# A nanobody against a bacterial DUF5615 domain-containing protein

Target, DUF5615 domain-containing protein: MKLLLDQNLSHKLIAILESEYPGSRHVRDLQLSRADDDTVWDFAAKNGFAIVSKDADFLNRSLLKWHPPKVIQLCLGNCTTSRIREVLLKERDAIDDFFSRPEESVLILE

Starting nanobody, numbered sequentially as shown: EVQLVESGGGLVQAGGSLRLSCVASGITLGDGFVAWYRQPPGNERDWVATIYDKYTDYADSVKGRFTVSRDNAKNTLYLQMNSLEPEDTATYYCWDFAHEIWGQGTLVTVSS

Backbone model:
């Protein structure tokens, strides 16, 4: 269960999430921050990541193409990195269930 | 056994060119995520270039001078380095994301 954080999330989240989501990466740390959405999508699918994003770009792509990869859409409004951390840690069980269900392609967290 | 072996380093004058090779064995590089890093003397390892499928990207300090490519028939990653500067002096390493392995490195020395 690995997360790939989109460029609109703080790369500092990786250190905070290490114990709960080992192997998670940020697109900047993989030097993919300038890659187009198709490249990031394909990379996530091939390497077993779920994409985490605040923007609707990957949500819309998931609705058209389905998983893999799965998408976690954050709908937290104008929020801090600390709030994002809180939600990802608090909702761990819901995220685990989501990963186990082949009939779900997107999980919305708010 | 999975192994990455770099070669092509050496001594070159500023303004010169070198081409580095990284040959993989025990794995197929294919369209996978591979990268070049470098470690200047007495410093930490810095990212240089990445290739994944058709996507390439470069550190700002080398953009326009260095080109990463691969030859899948030879299972080899390349780094073409042009307009070399003394600050490019470093040991150059290749790295494979999928297997999390490094090569042994090849030394590039650029003299003024």
């Amino acid at each position: 269960m690995k997360l790939l954080l989109d460029q609109n999330l703080s790369h500092k989240l990786i250190a905070i999430l290490e114990s709960e989501y080992p192997g998670s990466r940020h697109v900047r740390d993989l030097q993919l921050s300038r890659a187009d959405d198709d490249t990031v999508w394909d990379f996530a699918a091939k390497n077993g990541f779920a994409i985490v994003s605040k923007d609707a770009d990957f949500l819309n792509r998931s609705l058209l193409k389905w998983h893999p990869p799965k998408v976690i859409q954050l709908c937290l409004g104008n929020c801090t990195t600390s709030r994002i951390r809180e939600v990802l840690l608090k909702e761990r069980d819901a995220i685990d269930d989501f990963f186990s269900r082949p009939e779900e392609s997107v999980l919305i967290l708010e | 056994e999975v192994q990455l072996v770099e070669s092509g380093g050496g001594l070159v004058q500023a303004g010169g060119s070198l081409r580095l090779s990284c040959v993989a064995s025990g794995i197929t590089l294919g369209d996978g995520f591979v990268a070049w890093y470098r470690q200047p003397p007495g410093n930490e390892r810095d990212w240089v270039a990445t290739i994944y499928d058709k996507y390439t990207d470069y550190a700002d300090s080398v953009k326009g001078r260095f080109t990463v490519s691969r030859d899948n028939a030879k299972n080899t990653l390349y780094l073409q380095m042009n307009s070399l500067e003394p600050e490019d002096t470093a040991t150059y390493y290749c790295w494979d994301f999928a297997h999390e392995i490094w090569g042994q490195g090849t030394l590039v020395t650029v003299s003024s």

Every structure and every outcome below is computed, not measured: each change is judged by modelling the complex and assessing how convincing its interface looks.

## CDR1 and the edge of CDR2: positions 33 and 58

The first design combines F33->W in CDR1 with Y58->N in CDR2. Together they are predicted to be beneficial, and this design becomes the baseline. In the starting design, the binder's F33 sits against target residues L30, L32 and F43. W33 stays on L30 and F43, reaches Q31, and adds a hydrogen bond to the backbone of L30. Indole offers both a broad aromatic face and a polar NH, which probably suits this mixed surface. Position 58 only grazes the target's R34, before and after.

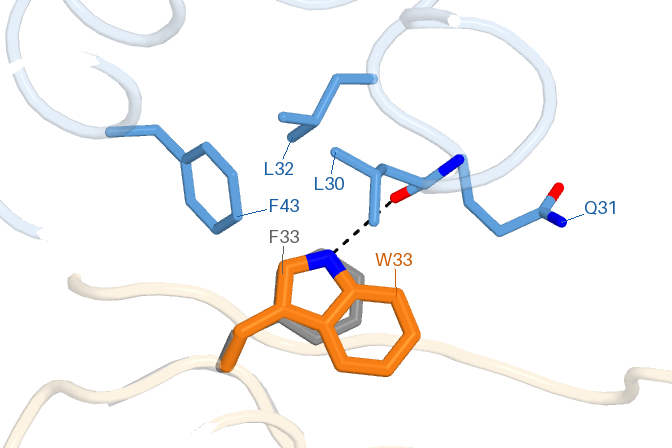
Close-up of F33->W near target residues L30, Q31, L32 and F43, with the old side chain gray, the new one orange and the target blue. Dashes in these pictures mark polar contacts in a single prediction; the text follows the consensus of the predictions, so the two can differ.

The next design reverses one of those changes, N58->Y, and keeps W33. It is predicted to be neutral, so the baseline stays as it is. N58 has only a marginal contact with R34, and Y58 has no lasting one. With either residue at 58 giving much the same result, the earlier predicted gain most likely comes from W33.

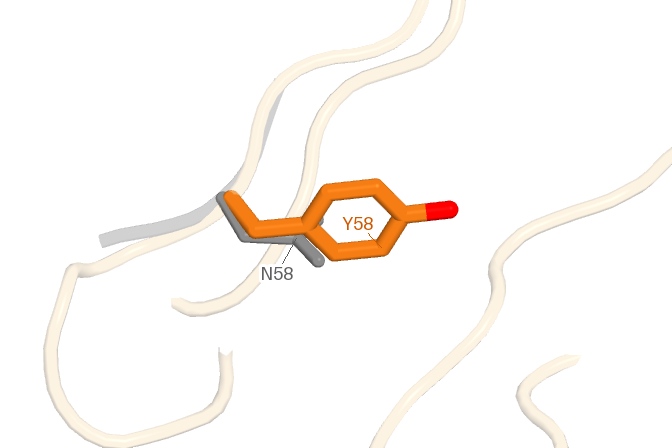
Close-up of N58->Y, with no target residue close enough to be drawn.

## The CDR2 tyrosines: positions 52 and 55, with 50

Y52->E/Y55->H changes two CDR2 tyrosines at once. Predicted binding is far weaker, and the baseline is kept. In the baseline, Y52 lies against T39 and F43 and hydrogen-bonds to D42, while Y55 covers L32, R34, A35 and T39 and hydrogen-bonds to the backbone of Q31 and A35. The changed design has no dependable modelled placement, so its new contacts can't be read. An acidic E52 near the target's D42 would plausibly be repelled, but the two changes can't be separated.

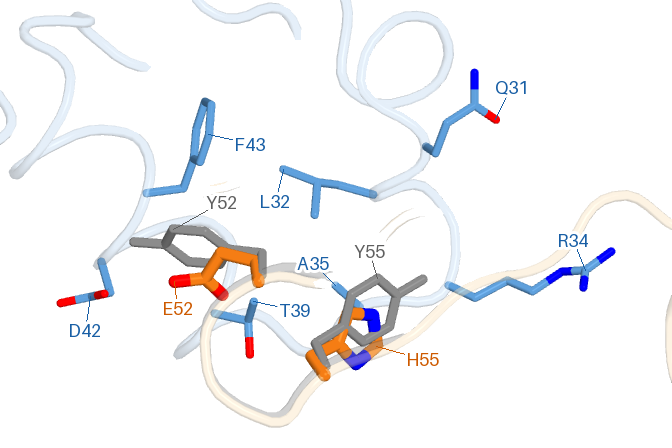
Y52->E/Y55->H laid onto the earlier design's pose, near target residues Q31, L32, R34, A35, T39, D42 and F43.

T50->H/Y55->W comes next, again in CDR2. Predicted affinity falls sharply, and the baseline doesn't move. T50 makes only light contact with L30 and Q31, whereas Y55 is a major contact residue. Tryptophan keeps the aromaticity but is bulkier than tyrosine and lacks its hydroxyl, which may not suit the space Y55 fills. Since H50 is also larger than threonine, the blame can't be assigned, and the model gives no trustworthy pose to settle it.

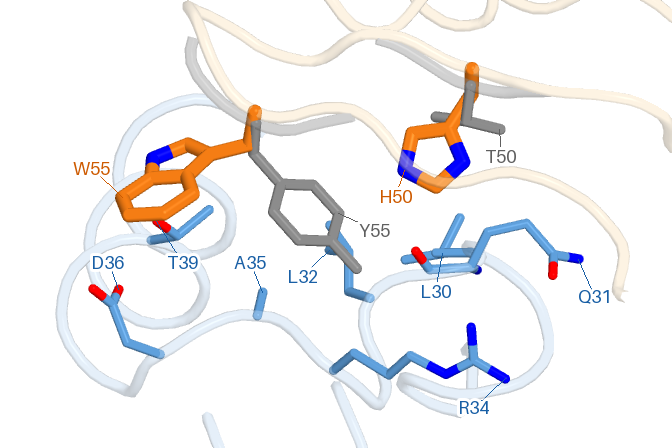
T50->H/Y55->W laid onto the earlier design's pose, near target residues L30, Q31, L32, R34, A35, D36 and T39.

## CDR3: position 97, with 57

F97->H alters the main CDR3 contact. It is predicted to be strongly deleterious, and the baseline remains. F97 nestles among L30, F43, N47 and F49 of the target, a largely greasy setting. Histidine is still aromatic but smaller and more polar, so it probably gives up hydrophobic contact there. The modelled complex is too uncertain to show where H97 goes.

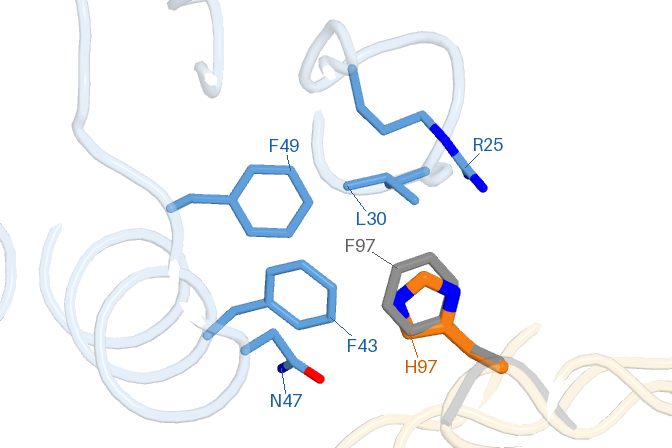
F97->H laid onto the earlier design's pose, near target residues R25, L30, F43, N47 and F49.

D57->I/F97->L pairs a CDR2 change with one in CDR3. The design is predicted to bind less well, a plain loss rather than a drastic one, and isn't carried forward. L97 still touches L30 and F43 but loses N47 and F49. At 57, the salt bridge between D57 and the target's R34 gives way to I57 merely resting on that arginine. Lost aromatic surface and lost charge pairing could both contribute; this design can't say how much each matters.

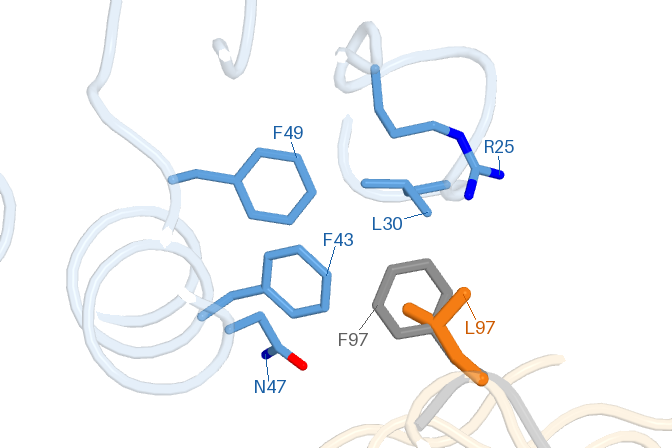
Close-up of F97->L near target residues R25, L30, F43, N47 and F49.

F97->I then tests a branched aliphatic side chain at 97 by itself. Predicted binding is far weaker, leaving the baseline in place. Of the four target residues F97 touches, I97 keeps only F43. Isoleucine is hydrophobic, so greasiness alone seems insufficient; the size and flat shape of the phenyl ring probably matter too.

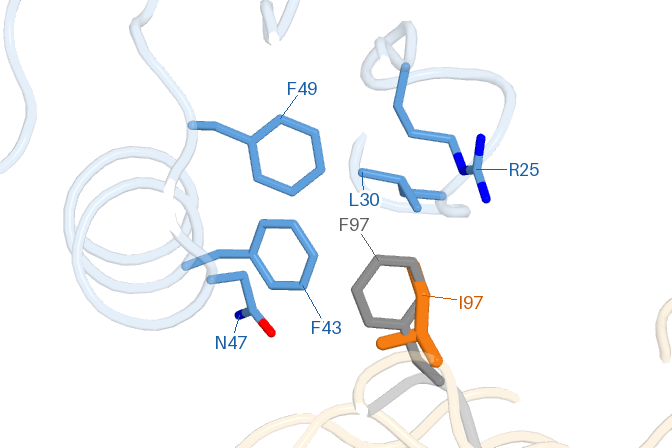
Close-up of F97->I near target residues R25, L30, F43, N47 and F49.

## The arginine side of CDR2: positions 55 and 57

Y55->M/D57->S changes two neighbouring contacts around the target's R34. This is predicted to be highly deleterious, and the baseline stands. Methionine is hydrophobic but has neither ring nor hydroxyl, and serine carries no charge to pair with R34. Either loss could hurt. With no reliable pose for the pair, their shares remain unknown.

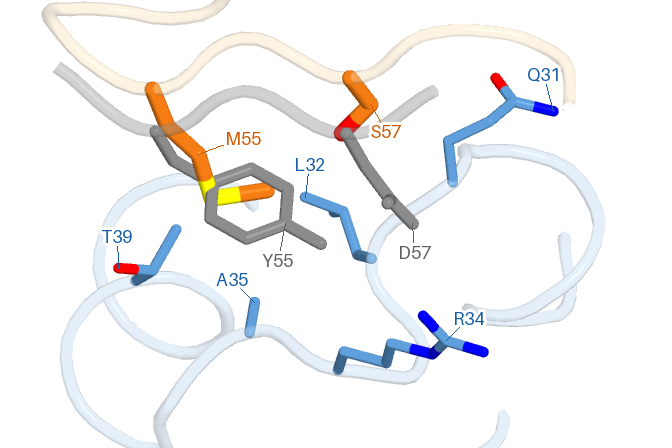
Close-up of Y55->M/D57->S near target residues Q31, L32, R34, A35 and T39.

Y55->A removes most of that side chain and changes nothing else. Predicted affinity drops steeply, so the baseline is retained. Alanine can't replace the tyrosine's broad contact with L32, R34, A35 and T39, nor its hydrogen bonds to the backbone of Q31 and A35. Here the predicted loss belongs to position 55 alone, and the interface is no longer modelled with confidence.

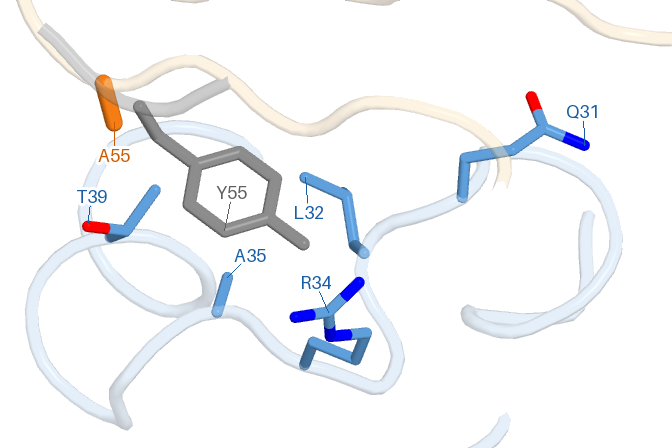
Close-up of Y55->A near target residues Q31, L32, R34, A35 and T39.

D57->E keeps the negative charge and lengthens the side chain by one methylene. It is predicted to be beneficial, and this design is the new baseline. E57 keeps the salt bridge with R34, while nearby Y55 loses its hydrogen bond to the backbone of Q31. The listed contacts therefore don't explain the gain; the longer reach may simply suit R34 better.

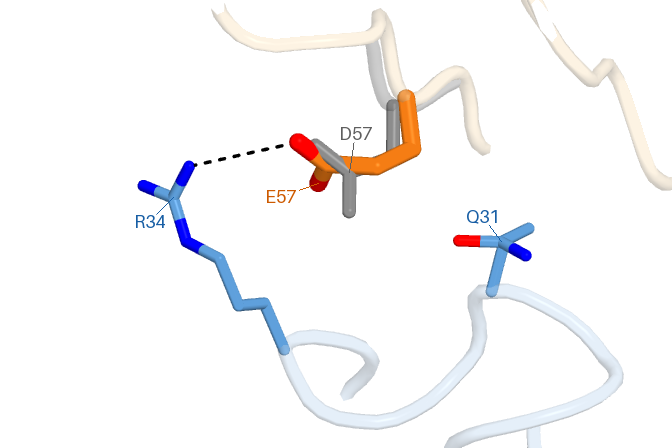
Close-up of D57->E near target residues Q31 and R34.

Y55->D/E57->D puts an acid at 55 and restores the shorter one at 57. Predicted binding is much weaker, and the baseline with E57 holds. In that baseline, Y55 lies against L32, R34 and A35. D57 already served in the previous baseline, so most of the loss probably comes from Y55->D, which swaps a large aromatic ring for a small charged group. No firm pose emerges.

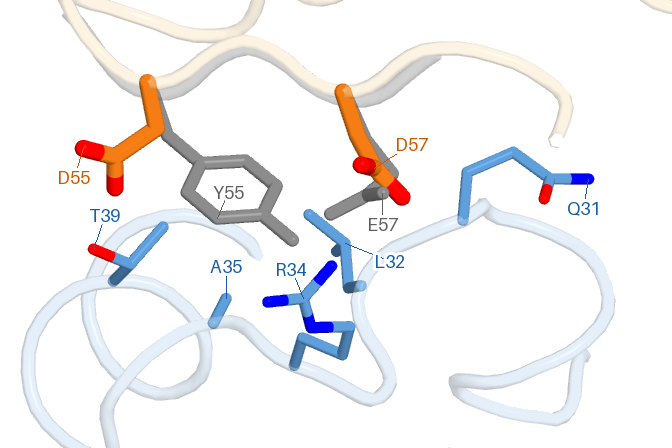
Y55->D/E57->D laid onto the earlier design's pose, near target residues Q31, L32, R34, A35 and T39.

## CDR3 once more: position 97

F97->I returns, now alongside E57. It is again predicted to be markedly deleterious, and the baseline is unchanged. I97 makes only faint contact with R25, L30 and F43, losing N47 and F49. T50 of the binder gains a hydrogen bond to the target's Q31, but that doesn't compensate. The aliphatic side chain appears too small for this site with either acid at 57.

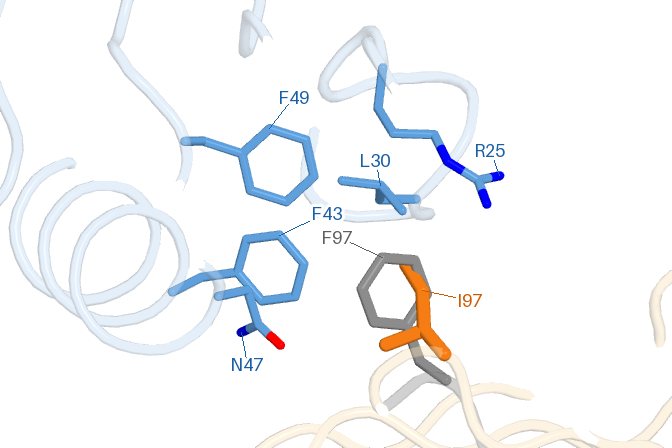
Close-up of F97->I in the E57 background, near target residues R25, L30, F43, N47 and F49.

## CDR2 across its contact face: positions 52, 55 and 57

Y52->L/Y55->V replaces both tyrosines with aliphatic residues. Predicted affinity falls heavily, and the baseline persists. Y52 now hydrogen-bonds to D42 and to the backbone of F43, besides lying against T39 and F43. Leucine and valine can offer hydrophobic contact, but no side-chain hydrogen bond and no aromatic ring. The model can't place this pair securely.

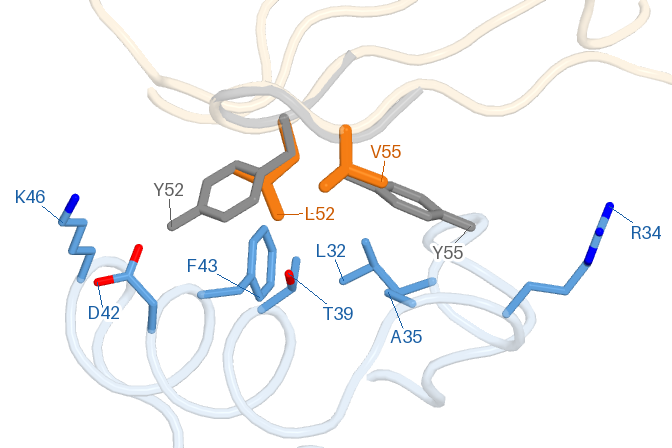
Y52->L/Y55->V laid onto the earlier design's pose, near target residues L32, R34, A35, T39, D42, F43 and K46.

Y52->P/Y55->F keeps a ring at 55 but not at 52. The design is predicted to be far worse than the baseline and is dropped. Phenylalanine differs from tyrosine only by the missing hydroxyl, whereas proline loses the ring and also restricts the backbone. That makes proline the likelier culprit, though the pairing leaves this unproven and the pose is unreliable.

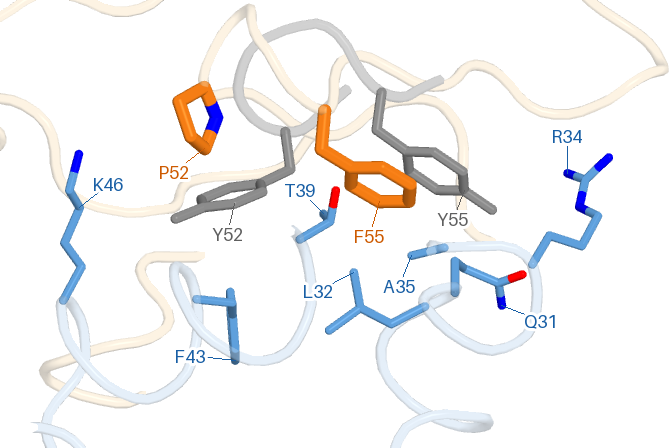
Close-up of Y52->P/Y55->F near target residues Q31, L32, R34, A35, T39, F43 and K46.

Y52->N/Y55->T swaps the tyrosines for small polar residues. It is predicted to weaken binding greatly, and the baseline is kept. Both newcomers can form hydrogen bonds, yet neither has an aromatic surface to cover F43 or L32. Polarity without bulk seems a poor substitute here, although the unsettled pose hides the details.

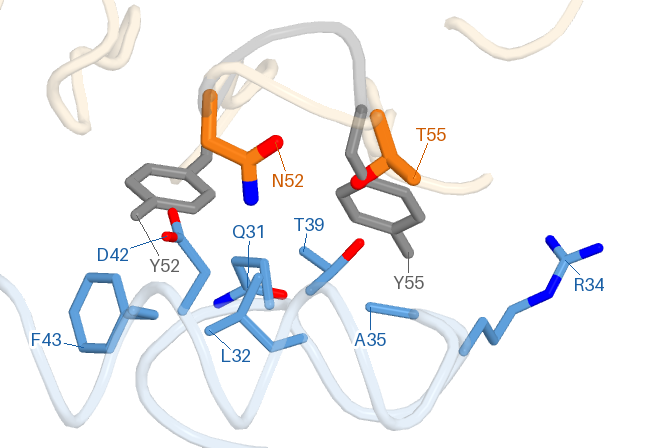
Y52->N/Y55->T laid onto the earlier design's pose, near target residues Q31, L32, R34, A35, T39, D42 and F43.

E57->F tests an aromatic residue opposite the target's R34. Predicted binding is far weaker, and E57 stays. Phenylalanine has no negative charge, so the salt bridge can't form, which probably accounts for much of the loss. The resulting complex isn't modelled with confidence.

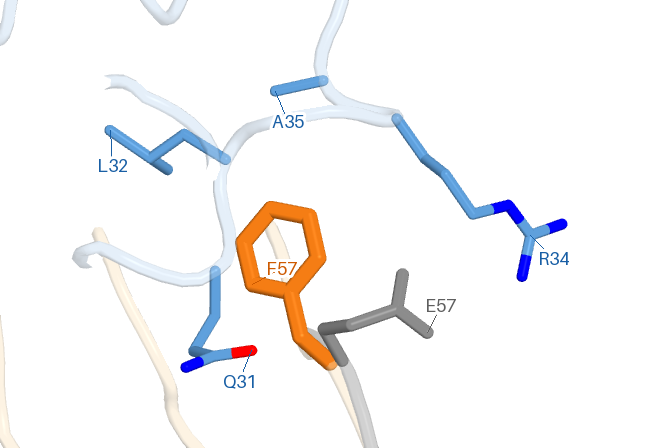
E57->F laid onto the earlier design's pose, near target residues Q31, L32, R34 and A35.

Y52->I changes position 52 alone. It is predicted to be severely deleterious, so the baseline is not replaced. I52 still touches T39 and F43 but loses the hydrogen bonds to D42 and to the backbone of F43. E57 gains contact with Q31, which doesn't offset the change. Hydrophobic contact alone is apparently not enough; the tyrosine's hydroxyl probably matters.

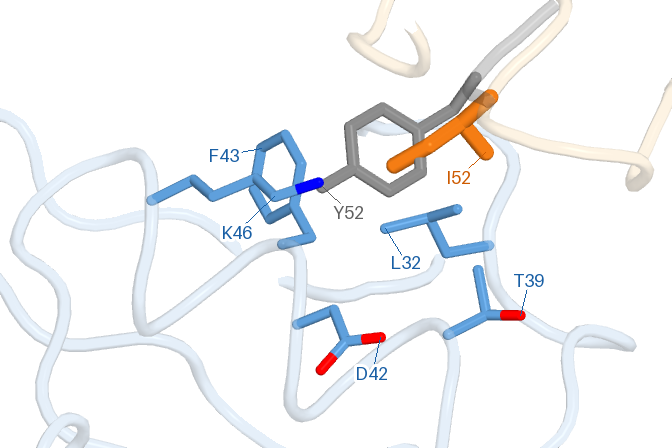
Close-up of Y52->I near target residues L32, T39, D42, F43 and K46.

The best design overall is therefore the one carrying F33->W, Y58->N and D57->E. Its predicted binding is far stronger than the starting design's, though confidence in the modelled interface is only moderate.

Best design: EVQLVESGGGLVQAGGSLRLSCVASGITLGDGWVAWYRQPPGNERDWVATIYDKYTENADSVKGRFTVSRDNAKNTLYLQMNSLEPEDTATYYCWDFAHEIWGQGTLVTVSS

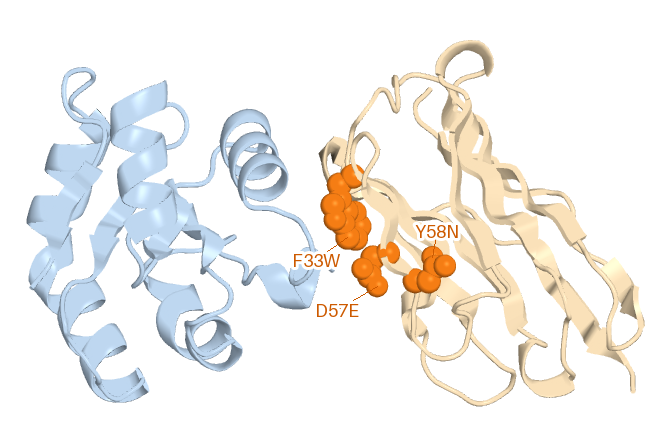
The whole final complex, with the target pale blue, the binder pale orange and the side chains that differ from the start shown as orange spheres.

## What this target wants from a binder

The predictions favor an aromatic CDR1 and CDR3 around the target's L30 and F43. At 33, tryptophan looks better than phenylalanine. At 97, phenylalanine is preferred: histidine and isoleucine each fail alone in the predictions, while leucine was seen only alongside D57->I.

In CDR2, tyrosine is favored at both 52 and 55. Position 52 needs a ring that covers T39 and F43 and a hydroxyl that can bond near D42; isoleucine alone is predicted to be a poor replacement. Position 55 needs broad contact with L32, R34 and A35, and alanine alone is costly. Other substitutes at these two positions came in combinations, so their individual costs are less certain, including that of phenylalanine at 55.

Position 57 should carry a negative charge facing R34, with glutamate favored over aspartate and phenylalanine best avoided. Position 58 appears to tolerate asparagine or tyrosine equally, and position 50 remains unresolved. The binder's K63, untested here, lies near R34 with the same charge, so adding further positive charge there looks unwise.